# Nanobody changes at the surface of a DUF4440 protein

The starting nanobody covered a largely nonpolar helical patch on a DUF4440 domain-containing protein from Chitinophaga, and its CDR3 loop reached toward the neighbouring strands. Every structure and binding effect described here was computed, not measured.

Target sequence: MNLTATASSMIIDFHVDIAKWFRADESLSKDQLLQYFSADFHMEGPGGNTMGLSELAAWLPVAQGSRPDIVITIDKLEVFSTFHHTLAYYEEKQEMKDKTTVRRSSAVFRMEDGKLKWWQLKEEWI

Starting binder: QVQLQESGGGLVQAGGSLRLSCAASGNIRNLDFMGWYRQAPGKEREFVAGIRWDGSTKYADSVKGRFTISRDNAKNTVYLQMNSLKPEDTAVYYCAVYLRLDPNDPNQDQYWGQGTQVTVSS

Predicted complex (target, then binder):
Amino acid sequence: MNLTATASSMIIDFHVDIAKWFRADESLSKDQLLQYFSADFHMEGPGGNTMGLSELAAWLPVAQGSRPDIVITIDKLEVFSTFHHTLAYYEEKQEMKDKTTVRRSSAVFRMEDGKLKWWQLKEEWI
Amino acid sequence: QVQLQESGGGLVQAGGSLRLSCAASGNIRNLDFMGWYRQAPGKEREFVAGIRWDGSTKYADSVKGRFTISRDNAKNTVYLQMNSLKPEDTAVYYCAVYLRLDPNDPNQDQYWGQGTQVTVSS
């Protein structure tokens, strides 16, 4: 398994999926979105708010349909693996009708039961 | 900081009704979403119902047709009318609100109440 290629695909695919969720695309379920993440997942958003997996799951109904015109673009994606983890850095641009934001993300993935999972995420405004 | 005060929980027989209230106070500008979650012992917290500032609503499938959410924007209060209660509705019910801190910040602050017990006897 090429872990850097797998993590790269996960990052791209998740952002396609979460954009669909923001647009209320009914082809996705909450469980499909949660499958990307470790049970021990933890993140810090660009405003400093933190979430684990249970808070992310609680947030998904709030997020659904909340940004009907969003376009998400991933740029400057760099991924590399250590002996124990796969690390990624990327920029996420979110474009809406009247505003654009860009954040820098630092992500850590780890293997769990033969599947690569998102374990840690930190986002910062740029 | 946002403070949330839930009320209206209690013990009720199956088939009965309760109305929960949650009043938000403090730094409550830009309240976007108000809602209810519940957690039964040994289970994960689950979404029950939510309402946006424009009045649009969402419900978990397990409560559709039995529960009605509403809000009073002048009082920053959300209500959950629970009808046709079943023992399976027994849980601690938590009020949650989500704010936008900054129009350019796509993440929202979330705040939770302390919870109110609802017990439905058979």
């Amino acid at each position: 398994m090429n872990l850097t290629a797998t993590a790269s695909s996960m990052i791209i695919d998740f952002h396609v999926d979460i954009a669909k969720w923001f647009r209320a695309d009914e082809s996705l379920s909450k469980d499909q979105l949660l499958q990307y993440f470790s049970a021990d997942f933890h993140m810090e958003g660009p405003g400093g708010n933190t979430m684990g997996l249970s808070e992310l799951a609680a947030w998904l109904p709030v997020a659904q349909g909340s940004r009907p015109d969003i376009v998400i673009t991933i740029d400057k994606l760099e991924v590399f693996s250590t002996f124990h983890h796969t690390l990624a850095y990327y920029e996420e641009k979110q474009e809406m009708k009247d505003k654009t934001t860009v954040r820098r993300s630092s992500a850590v993935f780890r293997m769990e039961d033969g599947k690569l999972k998102w374990w840690q995420l930190k986002e910062e405004w740029i | 900081q946002v403070q949330l005060q839930e009320s209206g929980g209690g013990l009720v027989q199956a088939g009965g009704s309760l109305r929960l209230s949650c009043a938000a106070s403090g730094n409550i500008r830009n309240l976007d979403f108000m809602g209810w979650y519940r957690q039964a012992p040994g289970k994960e917290r689950e979404f029950v119902a939510g309402i946006r500032w424009d009045g649009s609503t969402k419900y978990a499938d397990s409560v559709k047709g039995r529960f009605t959410i509403s809000r009073d924007n002048a009082k920053n209060t959300v209500y959950l009318q629970m009808n046709s209660l079943k023992p399976e509705d027994t849980a601690v019910y938590y009020c949650a609100v989500y704010l936008r801190l900054d129009p350019n910040d796509p993440n929202q602050d979330q705040y939770w109440g302390q919870g109110t017990q609802v017990t439905v006897s058979s």

Numbering is sequential along each chain, with no antibody scheme. Binder F33, Y37, F47, Y98 and W112 lay over target A58, W59, P61 and V62, while binder R52 and K58 hydrogen-bonded to the target backbone. Each mutant was built from and compared with the template, the best design up to that point. All changes were in the binder.

## Y98->H + R100->S + N104->F + P106->A

In the prediction, this mutant seemed to bind far less strongly than the template. Y98 had rested on target W59 and V62, and P106 on target W125. The mutant could not be placed reliably, so its contacts offered no explanation.

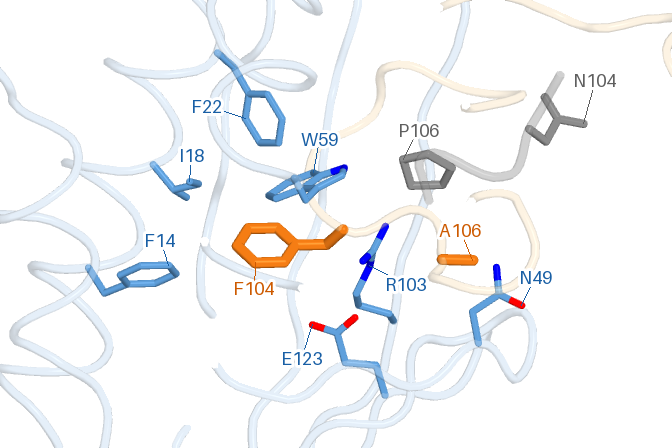
N104->F + P106->A laid onto the template's pose near target F22, W59 and R103, with old side chains gray, new ones orange and target residues blue. Here and below, any dashes link polar atoms that lie close in one sampled model; the text follows the consensus of the predictions, so the two can differ.

## Y98->F + N107->W

With the template as the baseline, this pair greatly raised predicted affinity and became the new template. N107 had only grazed the target, whereas W107 packed against target M43, M51, L56 and W59 and hydrogen-bonded to E123. F98 sat on target A58 and V62, and binder D102 and N104 gained hydrogen bonds to target W125 and K99, respectively. Covering the methionine patch plausibly helped, though neither change was tested alone.

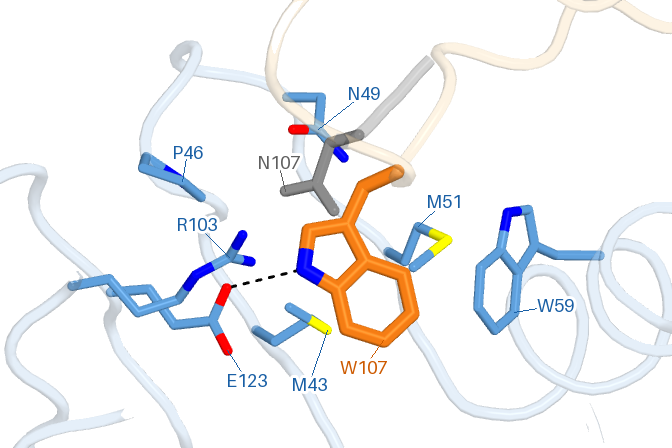
N107->W beside target M43, M51, W59 and E123.

## K58->H + F98->L + L101->N + W107->I

Given these changes, predicted binding dropped. The binder took a different pose, with H58 bonding to the backbone of target R23 where K58 had held target P61 and Q64. The smaller L98 lost target A58, and I107 reached only target N49 and M51, suggesting poorer nonpolar coverage.

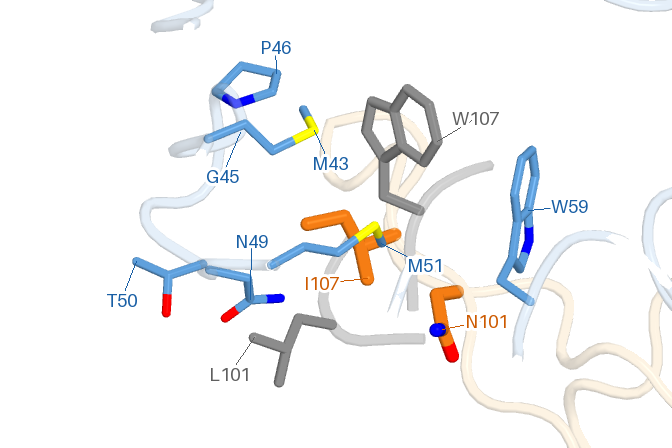
W107->I + L101->N near target M43, N49, M51 and W59.

## D102->L + D105->N

With this pair, the binder was expected to bind less avidly. Both new side chains still touched target W125, but D102's hydrogen bond to it and D105's salt bridge with target R103 disappeared. Losing those polar links may have caused the decline.

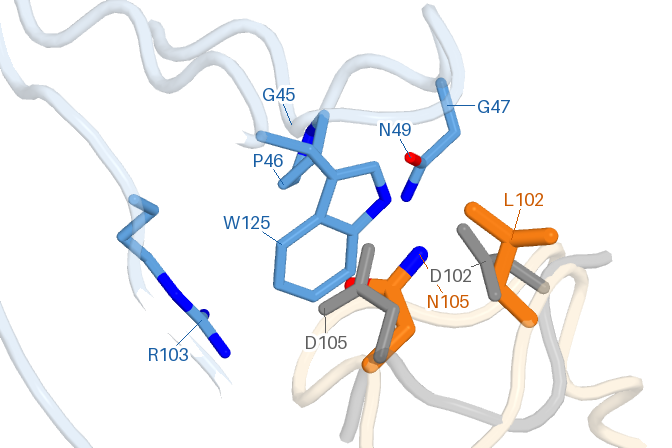
D102->L + D105->N near target P46, R103 and W125.

## L101->A + N104->S + D105->S + P106->W

As modelled, this mutant seemed to bind about as strongly as the template, which was kept. The serines gave up a hydrogen bond to target K99 and the salt bridge with R103. W106 packed on target M43, L56 and W59, where proline had touched F22 and bonded to W59. New packing perhaps offset the polar losses.

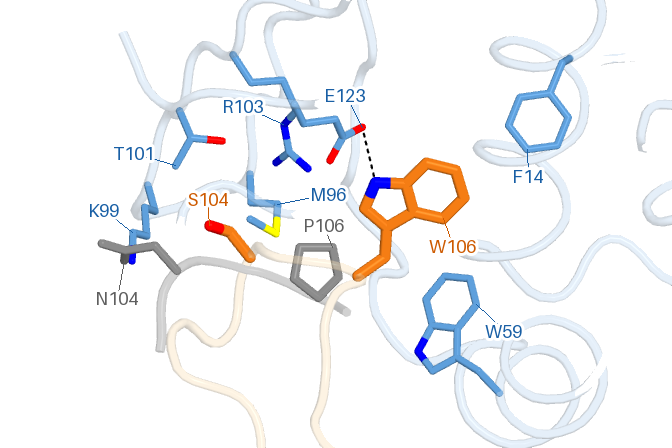
P106->W + N104->S near target W59, K99 and R103.

## F98->L + D102->T + D105->H + D109->H

Relative to the template, these changes sharply lowered predicted affinity. The pose shifted: L98 lost target A58, T102 lacked the hydrogen bond to target W125, and H105 touched target R103 without a salt bridge. Any of these losses could have contributed.

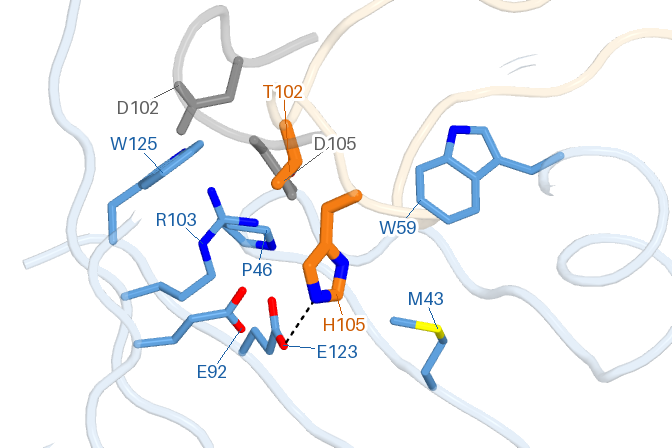
D105->H + D102->T near target R103, E123 and W125, with the template laid onto the new pose.

## F98->I + D102->E

Given this pair, computed binding fell steeply. F98 had covered target A58 and V62, and D102 had bonded to target W125. No dependable pose emerged, so a poor fit of branched isoleucine or longer glutamate remained a guess.

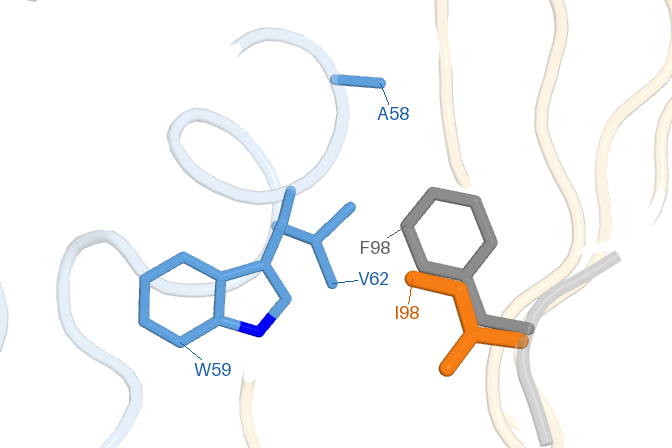
F98->I laid onto the template's pose near target A58, W59 and V62.

## L101->I + P103->E + N104->D + W107->L

With these changes, the binder was predicted to bind more avidly, and it became the template. Positions 101 and 103 had lacked steady contacts; now I101 packed on target G47 and N49, and E103's backbone bonded to target K99. D104 replaced a hydrogen bond to that lysine with a salt bridge, while L107 retained target M43, M51 and W59. Charge pairing and added packing probably shared the credit.

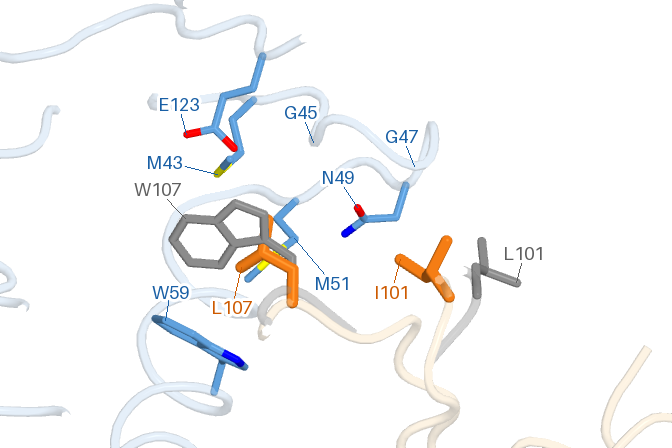
W107->L + L101->I near target M43, G47, N49, M51 and W59.

## R52->H

This CDR2 mutant seemed, by prediction, to bind about as strongly as the template and was not adopted. Arginine had bonded to the backbone of target V62 and Q64, while the shorter histidine only brushed V62. Those bonds apparently added little net benefit.

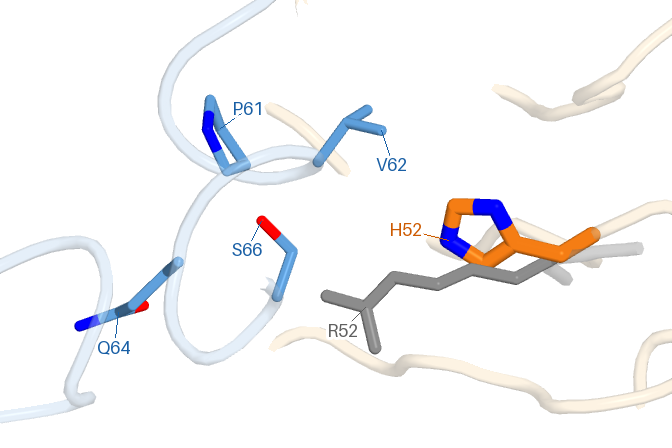
R52->H near target P61, V62 and Q64.

## L107->G

Against the template, this change lowered predicted affinity. Glycine made a backbone hydrogen bond to target N49 but lost leucine's packing on target M43, M51 and W59. Binder D105 and P106 also lost contacts, so leucine may have both filled the patch and steadied the loop.

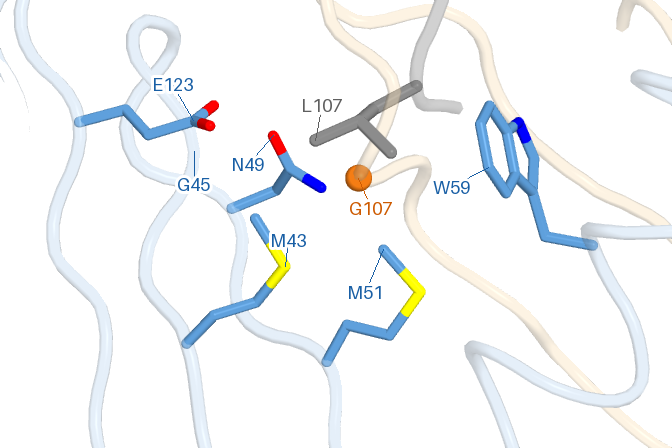
L107->G near target M43, N49, M51 and W59.

## F98->Y + D102->L

Given this pair, modelled binding dropped far below the template's. Y98 packed on target W59 and V62 instead of A58 and V62, L102 lost hold of target W125, and binder D104 lost its salt bridge with target K99. The added hydroxyl may have suited the nonpolar helix poorly, but its effect was not isolated.

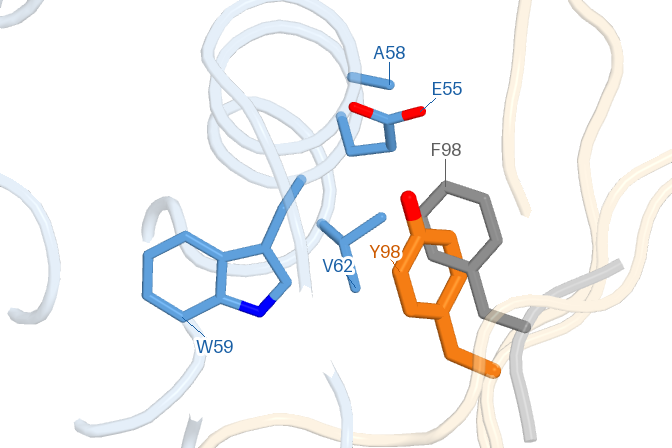
F98->Y near target A58, W59 and V62.

## D102->M

With this change, the binder was expected to bind less avidly. Methionine packed on target G47 and W125 but lacked aspartate's hydrogen bond to the latter, and binder D105 lost its salt bridge with target R103. A short polar side chain perhaps supported this part of the loop better.

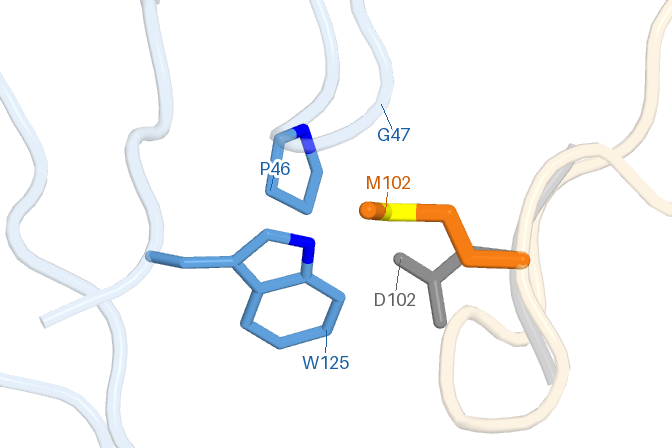
D102->M near target P46, G47 and W125.

## Q108->H

In the prediction, this mutant seemed to bind more strongly than the template, and replaced it. Glutamine had only skimmed the surface. Histidine packed on target W59 and V62, hydrogen-bonded to W59, and bonded through its backbone to target N49. A ring able both to pack and to bond apparently outweighed losses elsewhere, including binder D105's salt bridge.

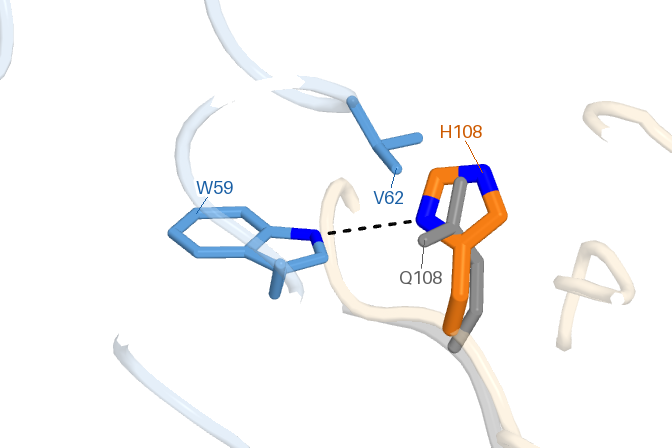
Q108->H beside target W59 and V62.

## F98->S

With the template as the baseline, this change greatly lowered computed affinity. The mutant had no trustworthy pose. Small, polar serine presumably could not replace the phenyl ring's coverage of target A58 and V62.

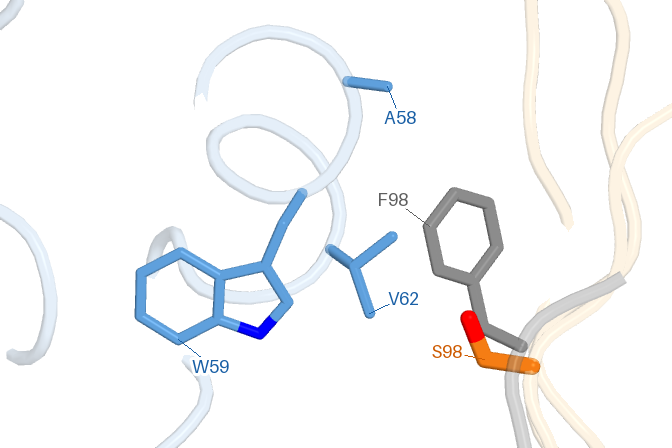
F98->S laid onto the template's pose near target A58, W59 and V62.

## F98->K + D102->K + P106->L + L107->I

Given these changes, predicted binding dropped sharply. In the template, F98 had covered target A58 and V62, P106 target F22, and L107 target M51 and W59. Lysine on a nonpolar patch was a plausible liability, but without a reliable pose the cause stayed open.

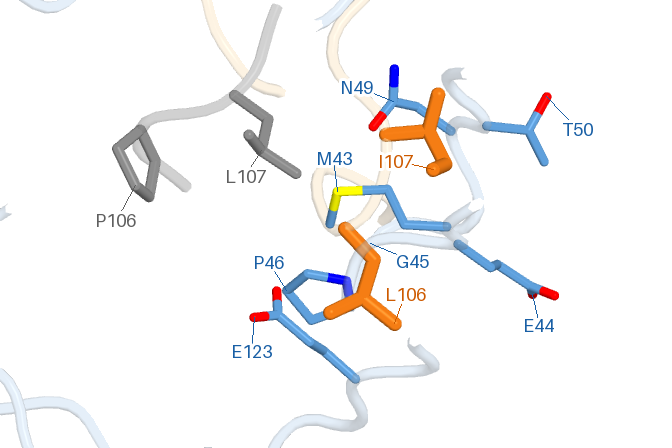
P106->L + L107->I laid onto the template's pose near target M43, P46 and N49.

## H108->V

With this change, the binder was predicted to bind less avidly. Valine kept the backbone bond to target N49 but lost the hydrogen bond to target W59 and the packing on W59 and V62. This suggested that histidine's advantage lay in its side chain.

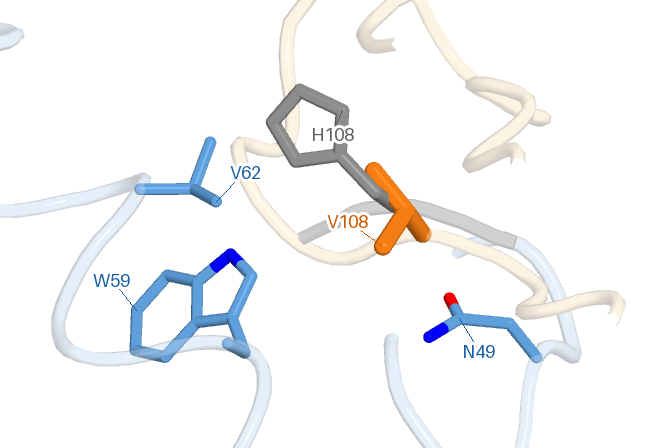
H108->V near target N49, W59 and V62.

## F98->W

As modelled, this mutant seemed to bind far less strongly than the template. Tryptophan kept target V62 but traded A58 for W59, as tyrosine had. Binder R45, I101 and D104 lost interactions with target S54, N49 and K99, respectively, suggesting that the bulkier ring disturbed the wider interface.

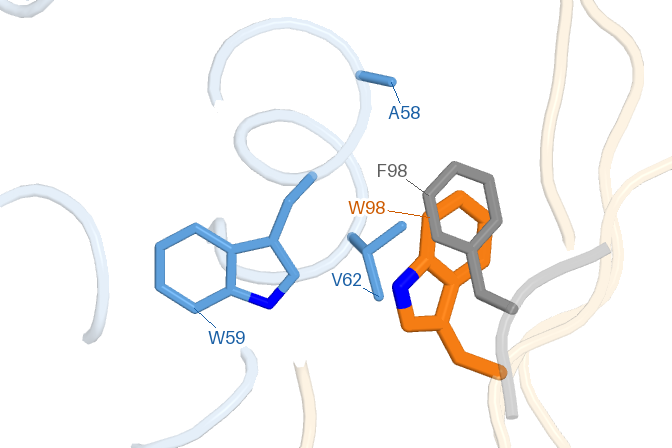
F98->W near target A58, W59 and V62.

## I101->L + E103->P

Relative to the template, these reversions lowered predicted affinity. L101 lost the packing on target N49, and P103 kept the backbone bond to target K99 but could not form glutamate's salt bridge. Either loss may have mattered.

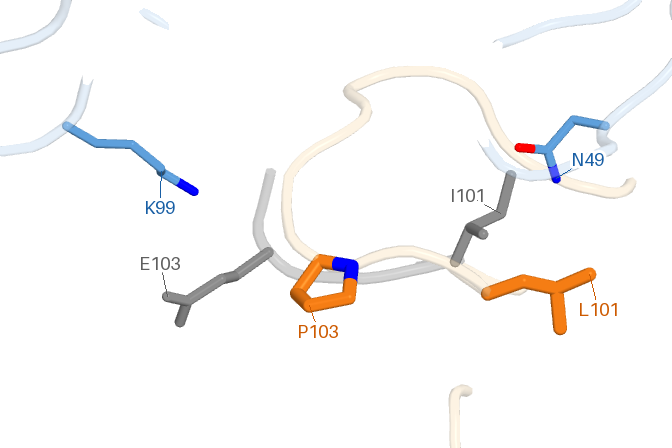
I101->L + E103->P near target N49 and K99.

## Y98->F + L101->I + P103->E + N104->D + N107->L + Q108->H

The best design overall was the Q108->H mutant, which carried these accumulated CDR3 changes and was predicted to bind far more strongly than the start.

Final binder: QVQLQESGGGLVQAGGSLRLSCAASGNIRNLDFMGWYRQAPGKEREFVAGIRWDGSTKYADSVKGRFTISRDNAKNTVYLQMNSLKPEDTAVYYCAVFLRIDEDDPLHDQYWGQGTQVTVSS

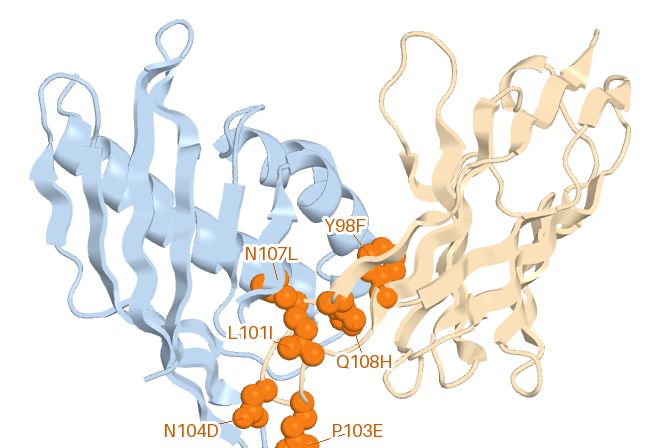
The whole final complex, with the target pale blue, the binder pale orange and side chains that differ from the start as orange spheres.

## What the predictions favored

At the target's helix, the predictions favored phenylalanine at binder position 98, lying on target A58 and V62 amid the unchanged F33, Y37, F47 and W112. Serine and tryptophan were each very costly alone, and every combination that removed F98 also lost ground. Nearby, they favored binder H108, which both packed on and hydrogen-bonded to target W59.

Toward the strands, they favored a sizeable hydrophobic side chain at binder 107, leucine or tryptophan, over target M51 and W59. Binder I101 against target N49, and acidic E103 and D104 around target K99, were also favored, though only tested in combinations.

The predictions argued against glycine at binder 107, valine at 108, and replacing D102, even though that aspartate made little direct contact in the final design. Binder position 52 tolerated histidine.